Engineer: The target is bacterial small ribosomal subunit protein bS18: MSIKSRTKSCLLCVKSIEQLDFKETGFLRQFITPQAKIAPRRRTGTCALHQRRLARTIKQARIMGLLPFTTRVIDTR

The starting antibody Fv, numbered sequentially along each chain, is: VH: EVQLVQSGAEVKKPGESLKISCKGSGYTFTDYNIGWVRQMPGKGLEWMGIIHPELGLTRYSPSFQGQVTISADKSITTAYLQWSSLKASDTAMYYCARQDRDGGAYYFGLWGQGTLVTVSS VL: DIVMTQTPLSSPVTLGQPASISCRSSQSVQYSNGYTQLSWLQQRPGQPPRLLIYEVSNRFSGVPDRFSGSGAGTDFTLKISRVEAEDVGVYYCMQTYGPPWTFGGGTKVEIK

Analyst: All structures and binding effects discussed here are predicted by computation rather than measured in a laboratory.

Engineer: With H: for the heavy chain, L: for the light and no prefix for the target, what do H:His52 to Gln and H:Arg101 to Tyr do?

Analyst: This candidate is predicted to bind much more weakly. Originally, H:His52 rests against Ile63 and H:Arg101 against Phe69. Either nonpolar contact may suffer, but no reliable pose emerges to show which.

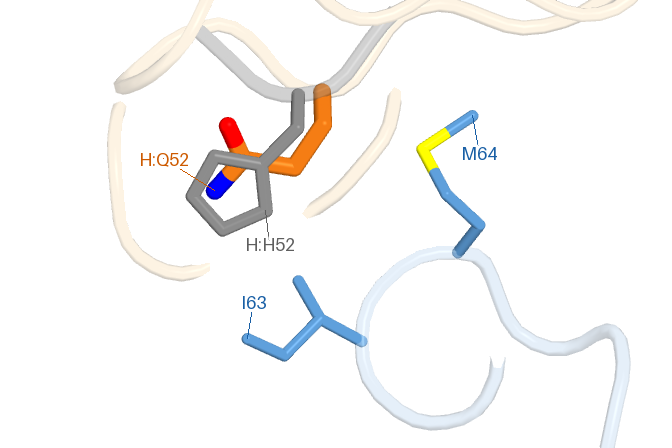
H:His52 to Gln near Ile63 and Met64, with the old side chain gray, the new orange and target residues blue. Only one of the repeated predictions is pictured each time, with dashes for its possible hydrogen bonds; the text goes by what most predictions agree on, which may be fewer bonds.

Engineer: What about H:Leu57 to Ala, H:Gly103 to Ser and L:Tyr97 to Trp?

Analyst: That is expected to be a far weaker binder. Its placement is uncertain, but alanine probably cannot cover Phe22, Gln60 and Met64 as leucine does, and tryptophan lacks tyrosine's hydroxyl for hydrogen bonding to Arg29.

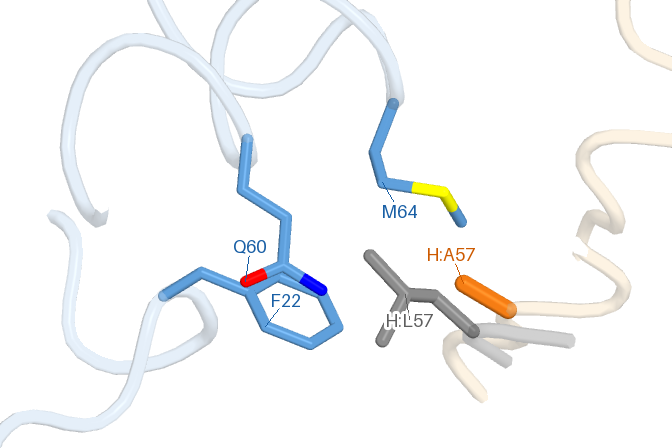
H:Leu57 to Ala beside Phe22, Gln60 and Met64.

Engineer: And H:Arg101 to Ala with L:Tyr31 to Arg?

Analyst: The pair is predicted to be harmful. It removes the side chain lying against Phe69 and replaces the ring on Pro68 with a flexible, charged group. Lost packing is plausible, though the new geometry is unresolved.

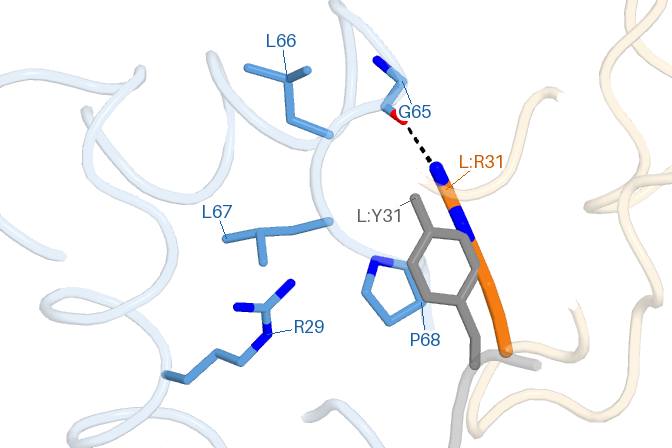
L:Tyr31 to Arg near Arg29, Leu66 and Pro68.

Engineer: How do H:Tyr106 to Ser and L:Trp101 to Met fare?

Analyst: They are predicted to be very harmful. The tyrosine hydrogen bonds to the Arg62 and Leu67 backbones and touches Gly65 and Phe69, while the tryptophan meets Leu66. Both rings go together, and no dependable structure separates their effects.

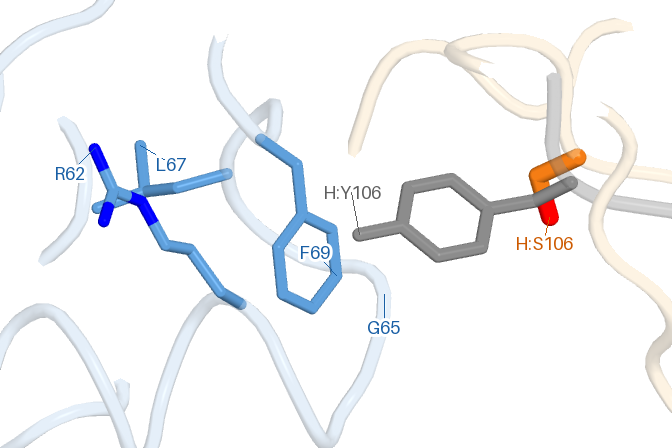
H:Tyr106 to Ser among Arg62, Gly65, Leu67 and Phe69.

Engineer: What about H:Thr58 to Ile, H:Gly103 to Ser and H:Gly104 to Ala?

Analyst: This candidate is predicted to bind more tightly and becomes the incumbent, the design that mutations now build on. H:Ser103 gains a hydrogen bond to Thr71, while H:Ile58 and H:Ala104 only graze the target. L:Asn33 trades its bond to the Phe69 backbone for a backbone pairing with Ile74 and packing against Thr71 and Val73. Replacing glycines may also steady CDR-H3, but no mutation earns sole credit.

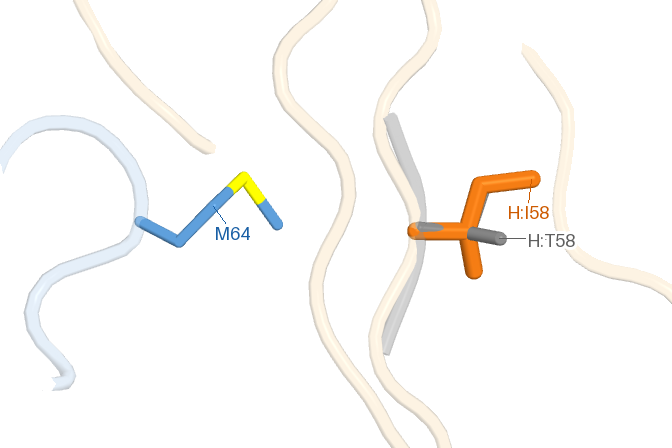
H:Thr58 to Ile near Met64.

Engineer: And L:Ser32 to Asp with L:Tyr35 to Ser?

Analyst: That is expected to be a weaker binder. Aspartate still touches Pro34 but loses serine's hydrogen bond to its backbone, plausibly because a carboxylate cannot donate one. L:Ser35 gives up the ring's packing on Thr71 and Ile74, and L:Asn33 loses its new contacts.

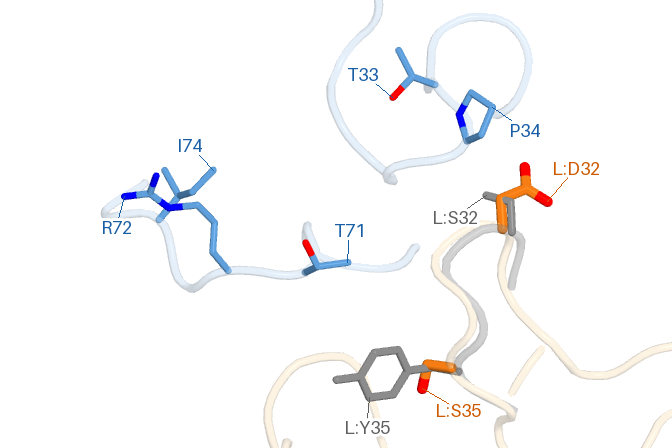
L:Ser32 to Asp and L:Tyr35 to Ser near Pro34, Thr71 and Ile74.

Engineer: What follows from H:Tyr106 to Asp and L:Trp101 to Gln?

Analyst: The candidate is predicted to bind more weakly. Aspartate loses tyrosine's backbone bonds and merely brushes Gly65, while glutamine abandons tryptophan's contacts with Gly65 and Leu66. New contacts between H:Arg59 and Met64 apparently do not compensate.

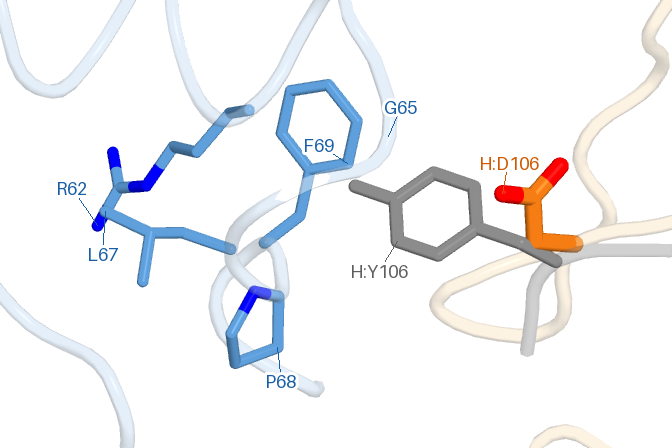
H:Tyr106 to Asp among Arg62, Gly65, Leu67 and Phe69.

Engineer: How about H:His52 to Val, H:Tyr106 to Trp and L:Trp101 to Ser?

Analyst: Together they are predicted to be very harmful. They alter side chains touching Ile63 and the loop from Gly65 to Phe69. Without a trustworthy pose, the cause stays open.

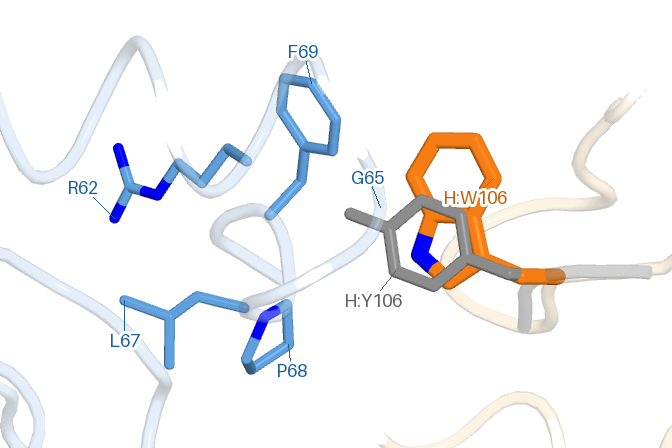
H:Tyr106 to Trp, laid onto the earlier design's pose, near Arg62, Gly65 and Phe69.

Engineer: And H:Leu57 to Val with H:Gln99 to His?

Analyst: This is expected to be a much weaker binder, with no clear placement. Valine is shorter and branches earlier than leucine, so it may fit Phe22, Gln60 and Met64 poorly. H:Gln99 only skims Ile63 through Gly65, but its replacement could also matter.

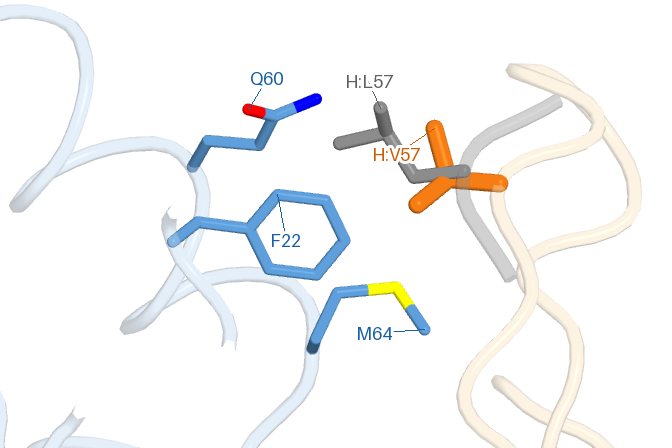
H:Leu57 to Val beside Phe22, Gln60 and Met64.

Engineer: What do L:Tyr31 to Trp and L:Pro100 to Ser do?

Analyst: They are predicted to be helpful, and both join the incumbent. The larger ring extends from Pro68 onto Gly65 and Leu67, a plausible source of the gain, while L:100 makes no lasting contact either way. H:Ile50 now meets Met64, and H:Arg59 reaches Phe22 and bonds to the Met64 backbone. In exchange, L:Ser32 loosens from Pro34 and H:Tyr106 loses its Leu67 bond.

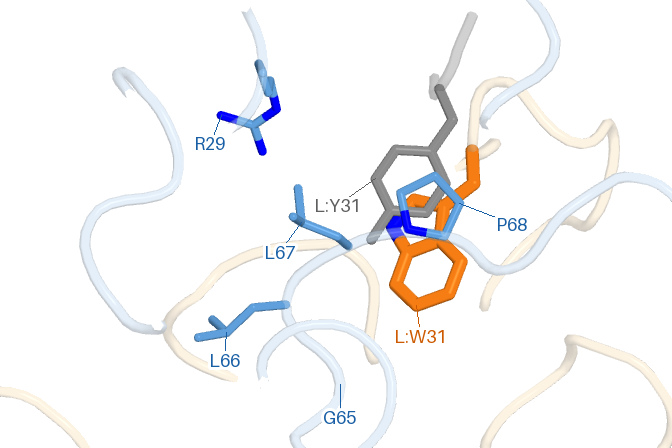
L:Tyr31 to Trp beside Gly65, Leu67 and Pro68.

Engineer: What about L:Trp31 to Tyr, L:Pro99 to Gln and L:Ser100 to Asn?

Analyst: The set is predicted to be harmless, with no gain, so the incumbent stays. Tyrosine covers less of the loop but bonds to the Leu66 backbone. L:Gln99 adds hydrogen bonds to Thr25 and the Lys23 backbone, while L:Asn100 stays clear. Polar gains may offset the lost packing.

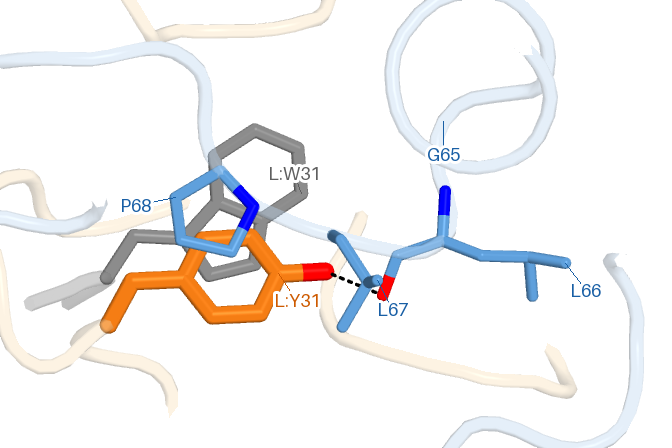
L:Trp31 to Tyr along Gly65 through Pro68.

Engineer: And H:Leu57 to Thr with H:Arg59 to Lys?

Analyst: This candidate is predicted to bind far more weakly. Threonine still touches Phe22 and Met64 and bonds to Gln60. Lysine, however, meets only Lys23, giving up arginine's packing on Phe22, Met64 and Leu66 and its Met64 backbone bond. H:Ile50 leaves Met64 too, suggesting poorer coverage of this hydrophobic patch despite the conserved charge.

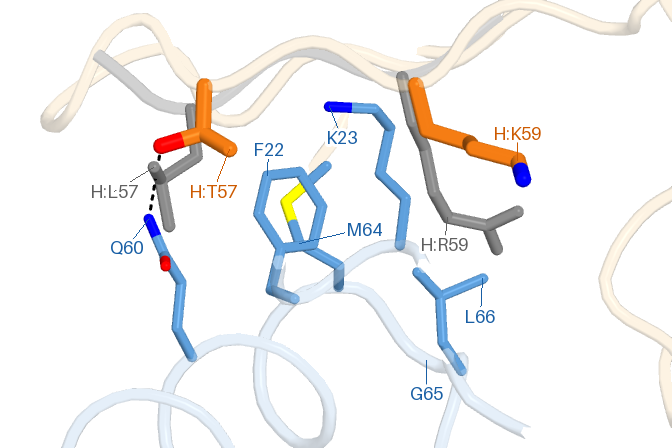
H:Arg59 to Lys and H:Leu57 to Thr around Phe22, Lys23, Gln60 and Met64.

Engineer: How do H:Arg101 to Phe and L:Tyr35 to Val fare?

Analyst: They are predicted to be harmless, but are not kept. Phenylalanine meets Ile63 whereas arginine meets Phe69, perhaps an even trade. Neither residue at L:35 holds a steady contact in this setting.

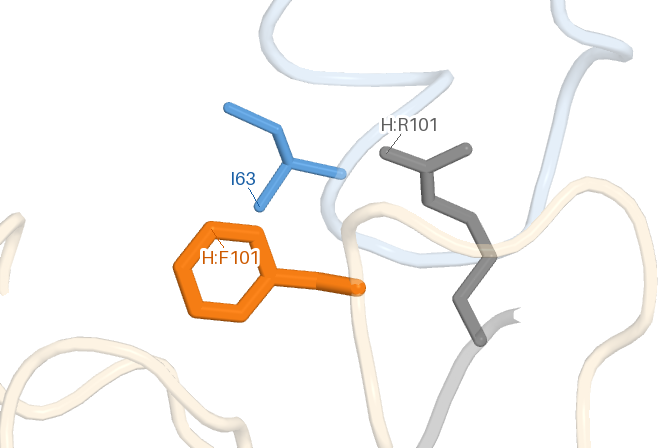
H:Arg101 to Phe near Ile63, with the old binder laid onto the new pose.

Engineer: What about H:Ile58 to Lys and H:Gln99 to Arg?

Analyst: This is expected to be a comparable binder, leaving the incumbent in place. Both positions remain at the fringe of contact, which may explain why charges are tolerated. H:Tyr106 shifts its backbone bond from Arg62 to Ile63.

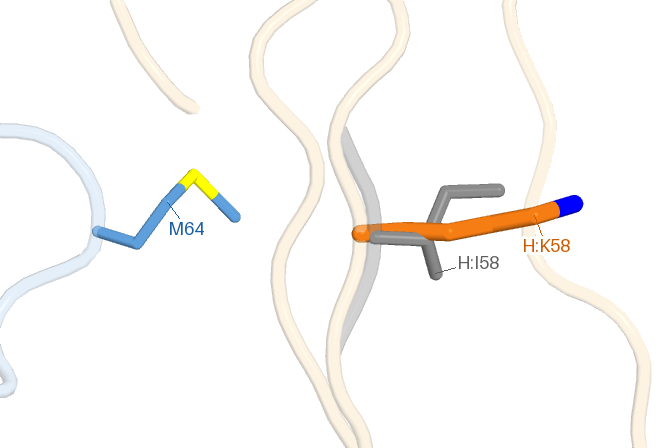
H:Ile58 to Lys near Met64.

Engineer: And H:Ile58 to Phe, H:Tyr106 to Leu and L:Ser32 to Tyr?

Analyst: The candidate is predicted to bind about as tightly and is not adopted. Leucine keeps Gly65 but loses Phe69 and the Arg62 bond. L:Tyr32 settles against Ala36 and Pro68, possibly compensating, while H:Phe58 remains peripheral.

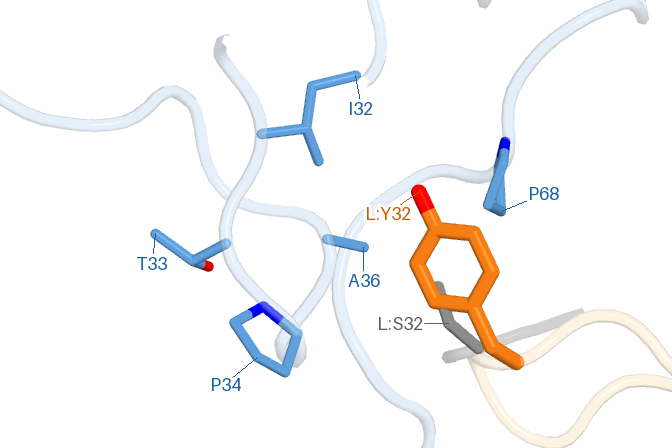
L:Ser32 to Tyr near Pro34, Ala36 and Pro68.

Engineer: What happens with H:Gln99 to Trp and H:Tyr106 to Gln?

Analyst: This is expected to be a stronger binder and becomes the incumbent. H:Gln106 keeps Phe69 but drops Gly65 and the Arg62 bond, and H:Trp99 only brushes Ile63 and Gly65. Those contacts hardly explain the gain, which may come from neighbours: H:Ala104 meets Phe69, L:Trp31 trades Gly65 for Leu66, and L:Ser32 regains its Pro34 backbone bond.

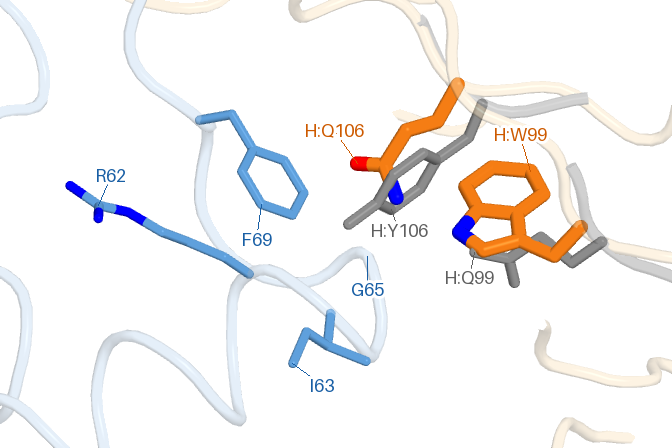
H:Tyr106 to Gln and H:Gln99 to Trp among Arg62, Ile63, Gly65 and Phe69.

Engineer: How about H:Leu57 to Tyr with L:Trp101 to Gln?

Analyst: The pair is predicted to be very harmful. Tyrosine retains leucine's partners and adds a hydrogen bond to Gln60, but L:Gln101 loses tryptophan's contact with Gly65. H:Ala104 and H:Gln106 also leave Phe69, so the tryptophan may help position CDR-H3, though tyrosine's bulk could contribute.

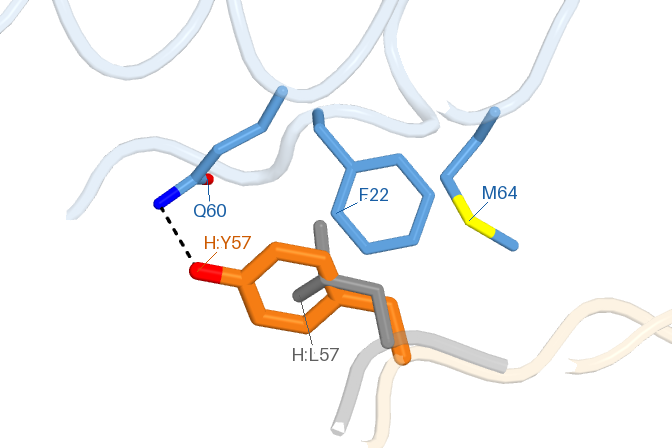
H:Leu57 to Tyr beside Phe22, Gln60 and Met64.

Engineer: And H:His52 to Ile with H:Arg101 to Trp?

Analyst: That candidate is predicted to bind much more weakly. The side chains against Ile63 and Phe69 become more hydrophobic but change shape. A poor fit is possible, with no credible pose to confirm it.

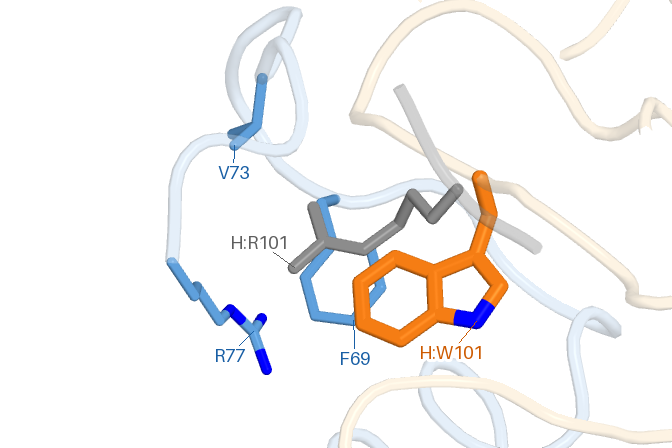
H:Arg101 to Trp near Phe69, Val73 and Arg77.

Engineer: Which design comes out best overall?

Analyst: The incumbent, which is expected to be a far stronger binder than the start: VH: EVQLVQSGAEVKKPGESLKISCKGSGYTFTDYNIGWVRQMPGKGLEWMGIIHPELGLIRYSPSFQGQVTISADKSITTAYLQWSSLKASDTAMYYCARWDRDSAAQYFGLWGQGTLVTVSS VL: DIVMTQTPLSSPVTLGQPASISCRSSQSVQWSNGYTQLSWLQQRPGQPPRLLIYEVSNRFSGVPDRFSGSGAGTDFTLKISRVEAEDVGVYYCMQTYGPSWTFGGGTKVEIK

It carries H:Thr58 to Ile, H:Gln99 to Trp, H:Gly103 to Ser, H:Gly104 to Ala, H:Tyr106 to Gln, L:Tyr31 to Trp and L:Pro100 to Ser.

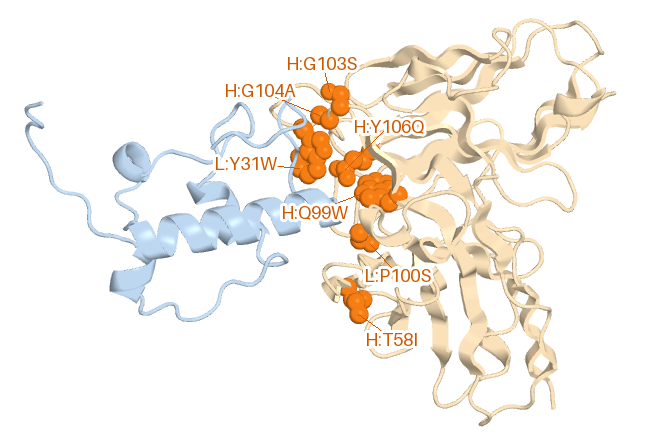
The final complex, with the target pale blue, the binder pale orange and side chains differing from the start as orange spheres.

Engineer: What does this target want from a binder?

Analyst: The predictions favor well-fitted nonpolar packing supported by hydrogen bonds to the target's backbone. In CDR-H2, that means H:His52 and H:Leu55 against Ile63, H:Leu57 across Phe22, Gln60 and Met64, and the long H:Arg59 touching Leu66 and bonding to Met64.

Along Gly65 through Pro68, they favor large aromatics at L:31 and L:101. H:Arg101, H:Ala104 and H:Gln106 gather around Phe69, and L:Tyr35 meets Thr71. The small polar L:Ser32 and L:Asn33 bond to the backbones of Pro34 and Phe69, respectively. H:58 tolerates variety, and H:106 need not be aromatic.

They argue against replacing H:His52, H:Leu57, H:Arg59 or L:Trp101, even with similar residues. Every candidate doing so is predicted to bind more weakly, although each carries other mutations that could share the blame. An added hydrogen bond appears to be a poor trade when the surrounding packing is lost.